Student: I want to understand the surface of glutamate-ammonia-ligase adenylyltransferase, from Betaproteobacteria, that a 66-residue minibinder covers. The sequences I have, where the target may be just one domain of the enzyme, are these.
Target: MRQKMLDGHPNNSELFDLKHDRGGIVDVEFIVQYLLLAHAARYPQLADNIGNLALLKRAGELGLIPGELASRVAEAYRDYRRLQHTMRLQGSEKARVPTGEIATHAEAVQALWQQVFTAGS
Starting binder: EEEEEEEEEEEFLKTIDKDMKEMAKLKKKLVKSGGSKGVSPKKVRKVIDKALSARKAYREFLESQQ

In silico complex, binder last:
């Protein structure tokens, strides 16, 4: 069960699951895999790139997603992966961080998700 | 009751992870072949639709717990 922030508490202890929460790593990887799988037949150059960040950039250059949003999501994914790796080295199996640390990243990923799956899919 | 809800959430997450791995296998095939060669468009759509449904179901589960 997920808890929302309670009224009257001075400290927000709400945590963001880097992997599975909305706007996290799995959402980014799903978007990237979708773009490749849905468009590679028409744009074979999407299949030339084996990295998630490079595929986001290529999709932006092809006009499949807005280029600025592609850049912001790529930055979010890079930062998520860095945080996830750091926490794994510290022995944490679930990479969870205060929501405020990554709120802007999550918003960018959610915006791209809606562009890809809600507005045009 | 709490134990049952934790087990149910874990099942959703396992399904999502499994679907993501299946999509990753298709991606590897496409990258190796330089395009859609060797991967059926119907199979791609089916795998994508399954993964989207699993993600939607997880979101609906979380909302039902509020």
């Amino acid at each position: 069960m997920r808890q929302k922030m309670l009224d009257g508490h001075p400290n927000n202890s709400e945590l963001f699951d880097l992997k599975h929460d909305r706007g996290g790593i799995v959402d980014v990887e799903f978007i990237v895999q979708y773009l490749l799988l849905a468009h590679a037949a028409r744009y074979p150059q999407l299949a030339d790139n084996i990295g998630n960040l490079a595929l986001l950039k290529r999709a932006g250059e092809l006009g499949l997603i807005p280029g600025e949003l592609a850049s912001r999501v790529a930055e979010a994914y890079r930062d998520y992966r860095r945080l996830q790796h750091t926490m794994r080295l510290q022995g944490s199996e679930k990479a969870r961080v205060p929501t405020g640390e990554i709120a802007t990243h999550a918003e960018a990923v959610q915006a791209l998700w809606q562009q890809v799956f809600t507005a045009g899919s | 009751e709490e134990e049952e809800e934790e087990e149910e959430e874990e099942e959703f997450l396992k399904t999502i992870d499994k679907d993501m791995k299946e999509m990753a296998k298709l991606k590897k095939k496409l990258v190796k072949s330089g395009g859609s060669k060797g991967v059926s468009p119907k199979k791609v759509r089916k795998v994508i639709d399954k993964a989207l449904s699993a993600r939607k179901a997880y979101r609906e589960f979380l909302e039902s717990q509020q």
What does that surface look like?

Tutor: Its center is greasy: the target's V26, F30, Y34, L36 and L37, with W113 close by. One edge is polar and charged, with the target's D17, K19, H20, R22 and D27. At another edge lie the target's A40, A41, P44 and A47, then a loop from D48 to I50. The binder lays two helices across this, joined by a loop. From helix 1, M20, M23, L26 and L30 cover the greasy center, while D17 forms a salt bridge with the target's K19. From helix 2, I48, A51 and L52 add to the greasy contact, and R55 pairs with the target's D27. Structures and outcomes alike are computed, not measured: each verdict on binding is a prediction that rests on a score of a modeled interface. Every mutation below is in the binder.

Student: Start with the loop. What do G34N and S36Y do together?

Tutor: The G34N and S36Y variant underperforms the starting design in silico, so the start remains the running best. Before the change, G34 only grazes the target's P44 and A47, and S36 rests on the target's A41. Afterwards neither new side chain has a reliably modeled position. One inference is that larger side chains are hard to fit here, but the pair can't be separated.

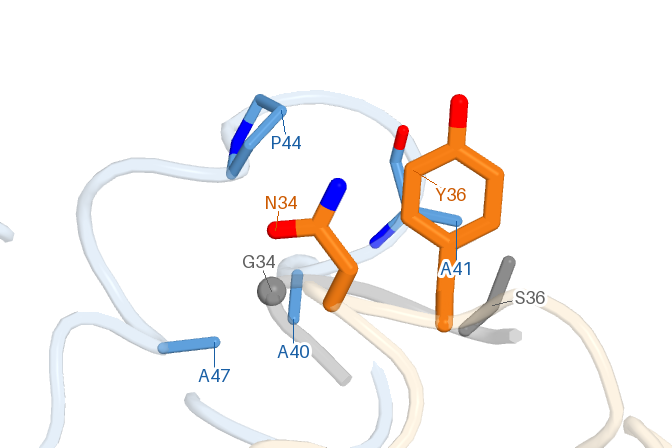
G34N and S36Y near the target's A40, A41, P44 and A47, with the old side chains in gray, the new ones in orange and the target's residues in blue. Each close-up shows one of several predicted models, with close polar atoms joined by dashes; a bond that most other predictions lack is treated as absent in the text.

Student: Now R59Y, toward the end of helix 2?

Tutor: R59Y is predicted to be strongly beneficial, and it becomes the running best. The old arginine sits near the target's R22, positive beside positive. The tyrosine instead lies against the target's R22 and W113 and hydrogen-bonds to the target's D27. The binder's E63 also gains a salt bridge with R22. Removing the like charge while adding an aromatic ring with a polar group probably explains the gain.

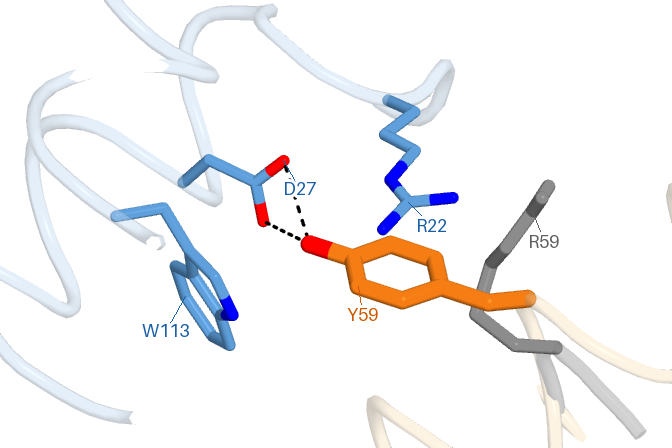
R59Y beside the target's R22, D27 and W113.

Student: Next, R55A with E63F, both on helix 2?

Tutor: The R55A and E63F variant falls far below the running best in silico, and is dropped. R55 had made a salt bridge with the target's D27, a hydrogen bond to the backbone of H20, and contacts with V26 and W113. Alanine keeps only greasy contact, with the target's W113 and F117. F63 finds no lasting partner, so the salt bridge from E63 to the target's R22 is gone. The whole binder also shifts. Losing two charged pairings with little in return is a likely cause, though neither mutation is tested alone.

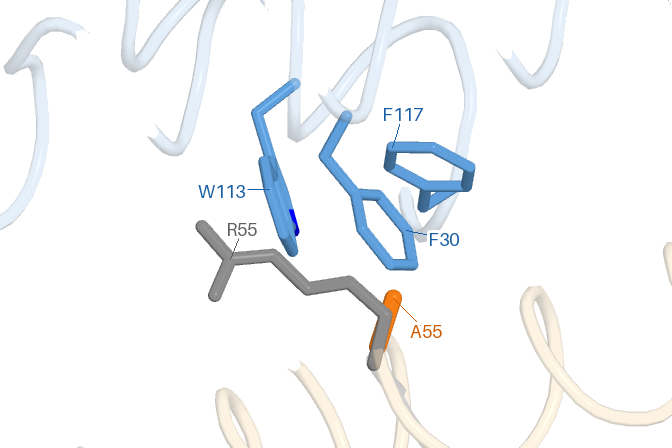
R55A near the target's F30, W113 and F117, with the old binder superimposed on the new pose.

Student: What about I16V on helix 1 with Y59S on helix 2?

Tutor: I16V plus Y59S is predicted to be deleterious, so the running best stands. Position 16 hardly changes, since both side chains only brush the target's V26. At position 59, serine keeps a hydrogen bond to the target's R22 but loses the tyrosine's contact with W113 and its bond to D27. E63 loses its salt bridge with R22 too. Serine is probably too small to replace the aromatic ring, although the two mutations arrive together.

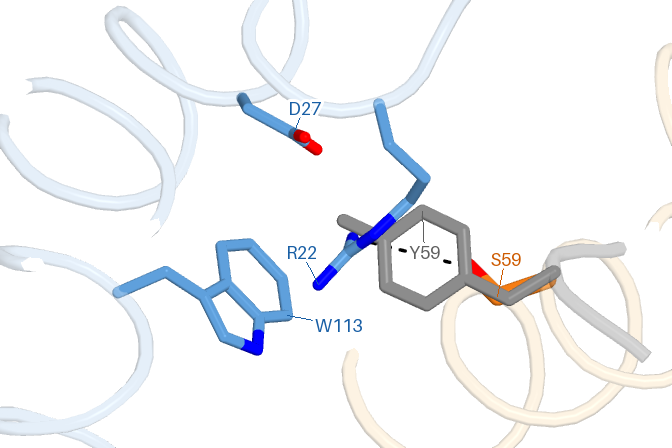
Y59S beside the target's R22, D27 and W113.

Student: And S36T, alone in the loop?

Tutor: S36T is predicted to be neutral, and the running best is kept. Serine touches the target's A41; threonine has no lasting contact with the target. That small contact seems to matter little to the prediction.

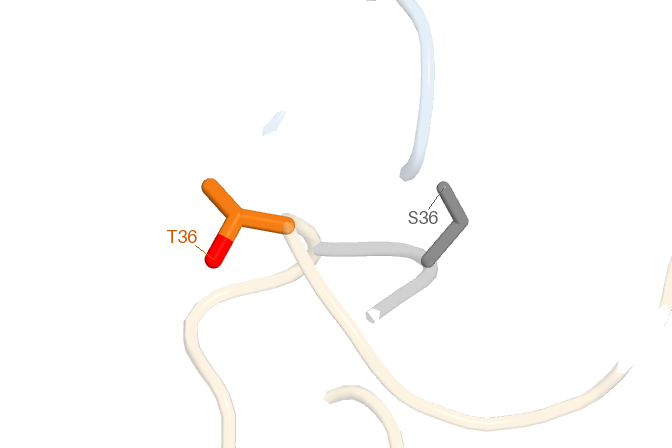
S36T in the binder's loop, with the old binder superimposed on the new pose and no target residue near enough to draw.

Student: Then L13Q with L30V, both on helix 1?

Tutor: The L13Q and L30V variant outperforms the running best in silico and replaces it. Q13 still lies against the target's H20, as L13 did. V30 keeps the target's L36 but gives up L37, which the binder's L26 now touches. D17 regains its salt bridge with the target's K19 and adds a hydrogen bond to H20, while E63 loses its salt bridge with R22. The contacts are a mixed ledger, and they don't show which mutation helps.

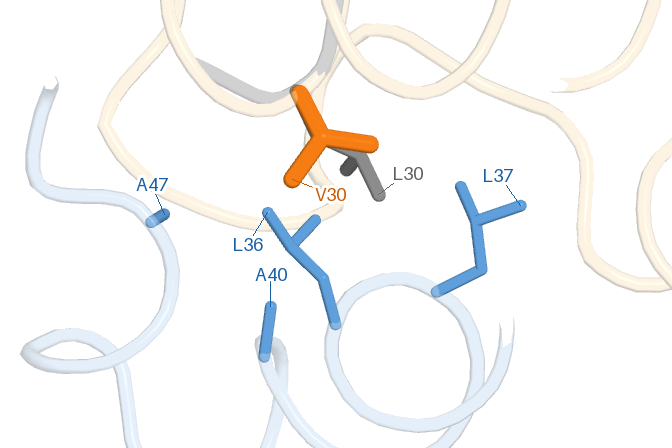
L30V near the target's L36, L37, A40 and A47.

Student: Try M20Q on helix 1 and L52Y on helix 2?

Tutor: M20Q with L52Y underperforms by a wide margin in silico, so the running best is unchanged. M20 sits firmly against the target's V26, E29 and F30, whereas Q20 makes only faint contacts there. Y52 touches the same target residues as L52: F30, W113 and F117. A polar glutamine in a greasy spot is a plausible cause, but this variant doesn't isolate it.

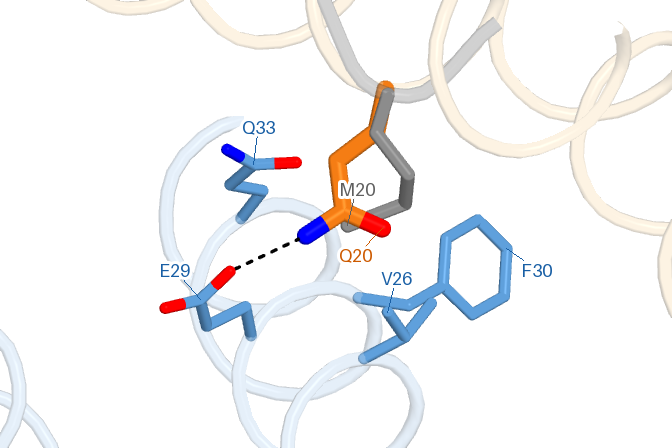
M20Q near the target's V26, E29, F30 and Q33.

Student: How about L26M on helix 1 with Y59V on helix 2?

Tutor: L26M and Y59V together are predicted to be deleterious, and they are not carried forward. M26 holds the same contact with the target's L37 as the leucine. V59 still touches the target's R22 but loses W113 and the hydrogen bond to D27. Valine has neither a ring nor a polar group, which may account for the drop, with the caveat that L26M comes along.

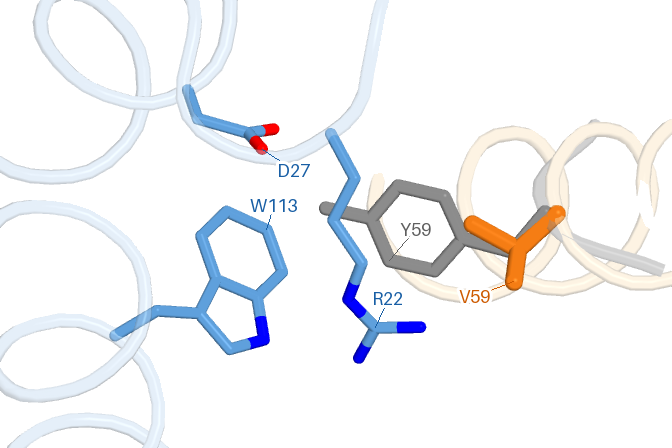
Y59V beside the target's R22, D27 and W113.

Student: What of K27L on helix 1 and A51G on helix 2?

Tutor: K27L plus A51G fares far worse than the running best in silico, which therefore stays. L27 actually gains a contact, reaching the target's L37 as well as L36. G51 is left with only a light touch on F30, where alanine sat snugly. Contacts from V30 to the target's L36 and from V31 to N49 also vanish. Glycine's missing side chain may be part of the cause, but the two mutations can't be told apart.

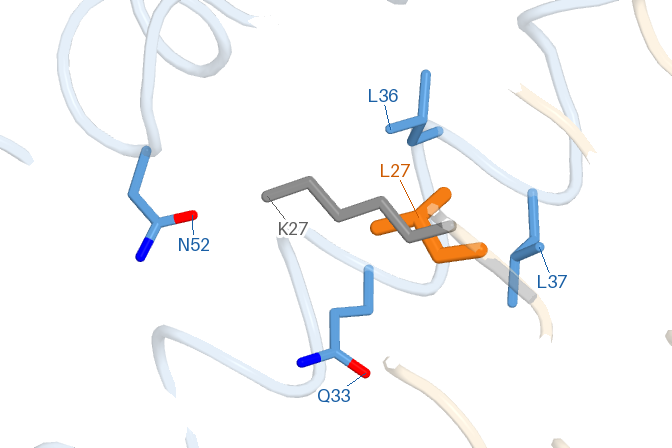
K27L near the target's Q33, L36, L37 and N52.

Student: Is V30T on helix 1 any different?

Tutor: V30T is predicted to be neutral, so V30 stays in the running best. Both side chains touch the target's L36. They are similar in size, which may be why one polar group changes so little here.

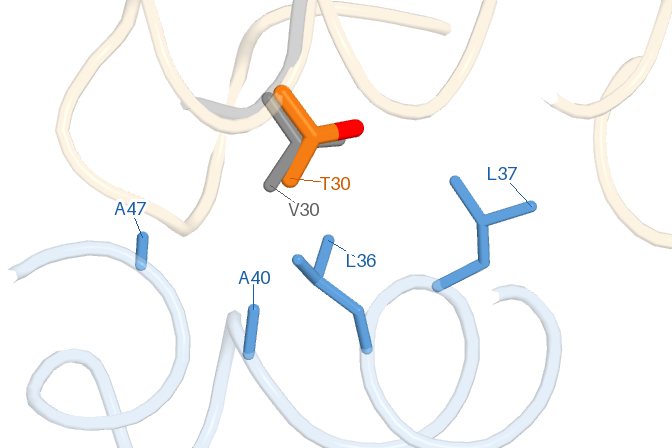
V30T near the target's L36, L37, A40 and A47.

Student: And D17R, which flips a charge on helix 1?

Tutor: D17R is also predicted to be neutral, and the running best keeps D17. The aspartate's salt bridge with the target's K19 and hydrogen bond to H20 both disappear, and R17 has no lasting contact. Meanwhile the binder's E63 regains its salt bridge with the target's R22. That may offset the loss, but the contacts don't settle it.

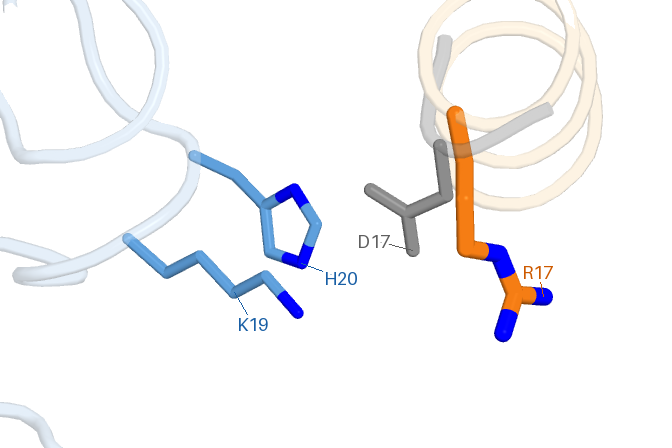
D17R near the target's K19 and H20.

Student: Next, K27R on helix 1 with R55I on helix 2?

Tutor: K27R and R55I together outperform the running best in silico and become the new one. K27 touches only the target's L36. R27 adds contact with Q33 and hydrogen bonds to N52 and to the backbone of I50. At position 55, the arginine's salt bridge with the target's D27 and its hydrogen bonds to the backbone of H20 and D21 are gone; I55 instead covers V26, F30 and W113. E63 pairs with R22 again. New polar contacts at one site and a greasy fit at the other could both contribute, but the gain belongs to the pair.

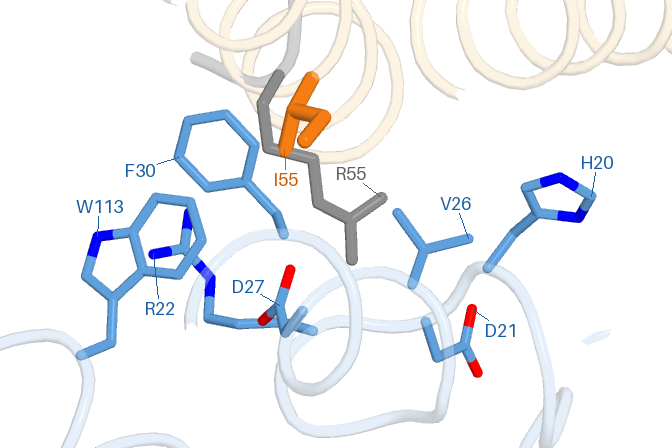
R55I near the target's H20, D21, R22, V26, D27, F30 and W113.

Student: What does M23L do on helix 1?

Tutor: M23L is predicted to be neutral, leaving the running best as it is. Both side chains rest on the target's F30 and Q33. Since both are greasy and of similar size, an even result is reasonable.

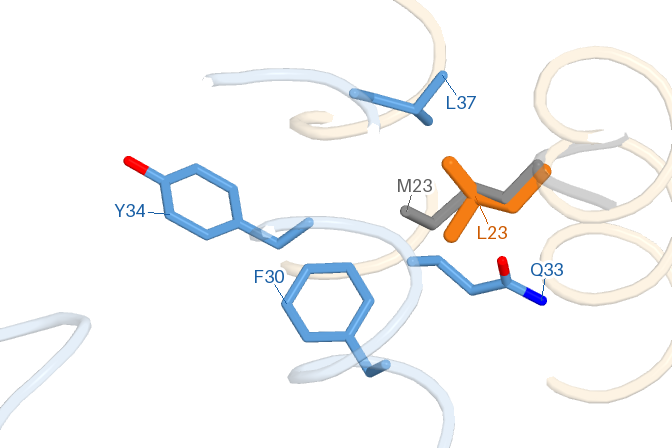
M23L near the target's F30, Q33, Y34 and L37.

Student: And I55N on helix 2?

Tutor: I55N underperforms in silico, so I55 remains. The asparagine gains a hydrogen bond to the target's D27 and keeps W113, but loses V26 and F30. E63 again drops its salt bridge with R22. This mutation is tested alone, and the likely reason is that a small polar side chain covers the greasy patch poorly.

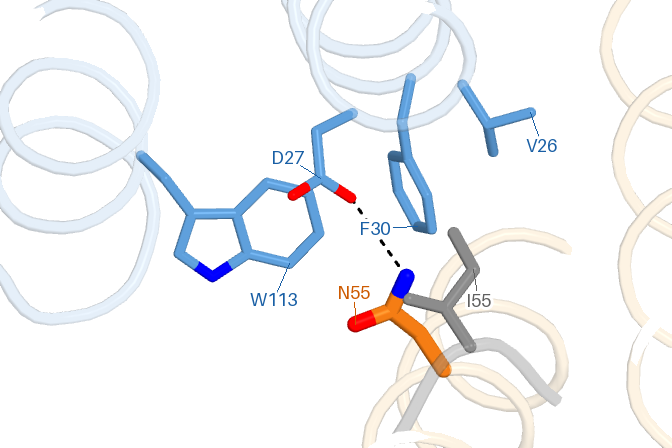
I55N near the target's V26, D27, F30 and W113.

Student: Does M23L behave differently alongside L52K on helix 2?

Tutor: M23L with L52K is predicted to be neutral, and the running best holds. L23 again touches the target's F30 and Q33. K52 keeps F30 and W113 and adds F117. Lysine's long carbon chain may let it stay against these rings.

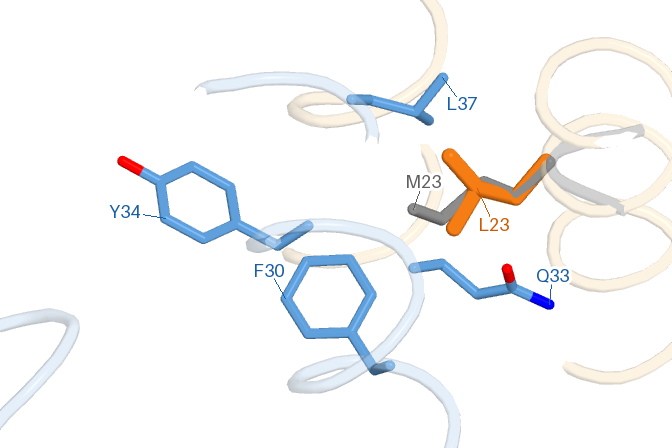
M23L, from the variant that also carries L52K, near the target's F30, Q33, Y34 and L37.

Student: And L52K by itself?

Tutor: L52K alone is predicted to be neutral too, so L52 is kept. It shows the same contacts with the target's F30, W113 and F117, which fits the idea that lysine's carbon chain can stand in for leucine here.

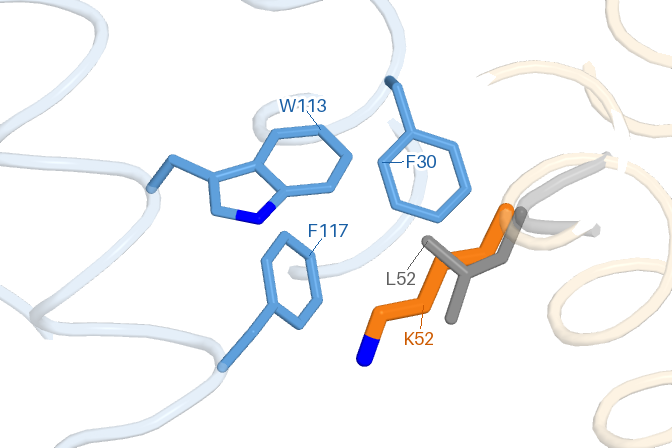
L52K near the target's F30, W113 and F117.

Student: So which design comes out on top?

Tutor: The one carrying L13Q, K27R, L30V, R55I and R59Y, which is predicted to be far better than the start. Whether it really binds is unknown.
Final binder: EEEEEEEEEEEFQKTIDKDMKEMAKLRKKVVKSGGSKGVSPKKVRKVIDKALSAIKAYYEFLESQQ

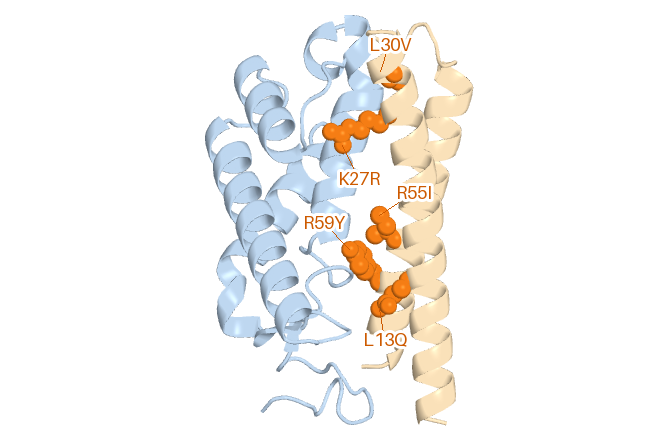
The whole final complex, with the target in pale blue, the binder in pale orange and the side chains that differ from the start as orange spheres.

Student: What, then, does this target want from a binder?

Tutor: The predictions favor a greasy core with selective polar contacts around it. Against the target's V26, F30 and L37, keep apolar side chains at binder positions 20, 23, 26 and 48; methionine and leucine serve equally at 23. Keep alanine at 51, and avoid glutamine at 20, though both warnings come from paired mutations. At 55, isoleucine is favored over asparagine, and alanine fares badly in a pair. Position 52 is forgiving, accepting leucine or lysine.

At 59, tyrosine is the clearest preference: it meets the target's R22, D27 and W113, while arginine puts like charges together, and serine and valine do worse in pairs. Arginine at 27 suits the polar groups of the target's N52 and I50 backbone, although its benefit is never separated from R55I. A negative charge at 63 can pair with the target's R22. Position 17 tolerates even a reversed charge, and 30 accepts valine or threonine. In the loop, small residues at 34 and 36 are the safer choice. Above all, avoid giving up greasy contact at the center for a single hydrogen bond.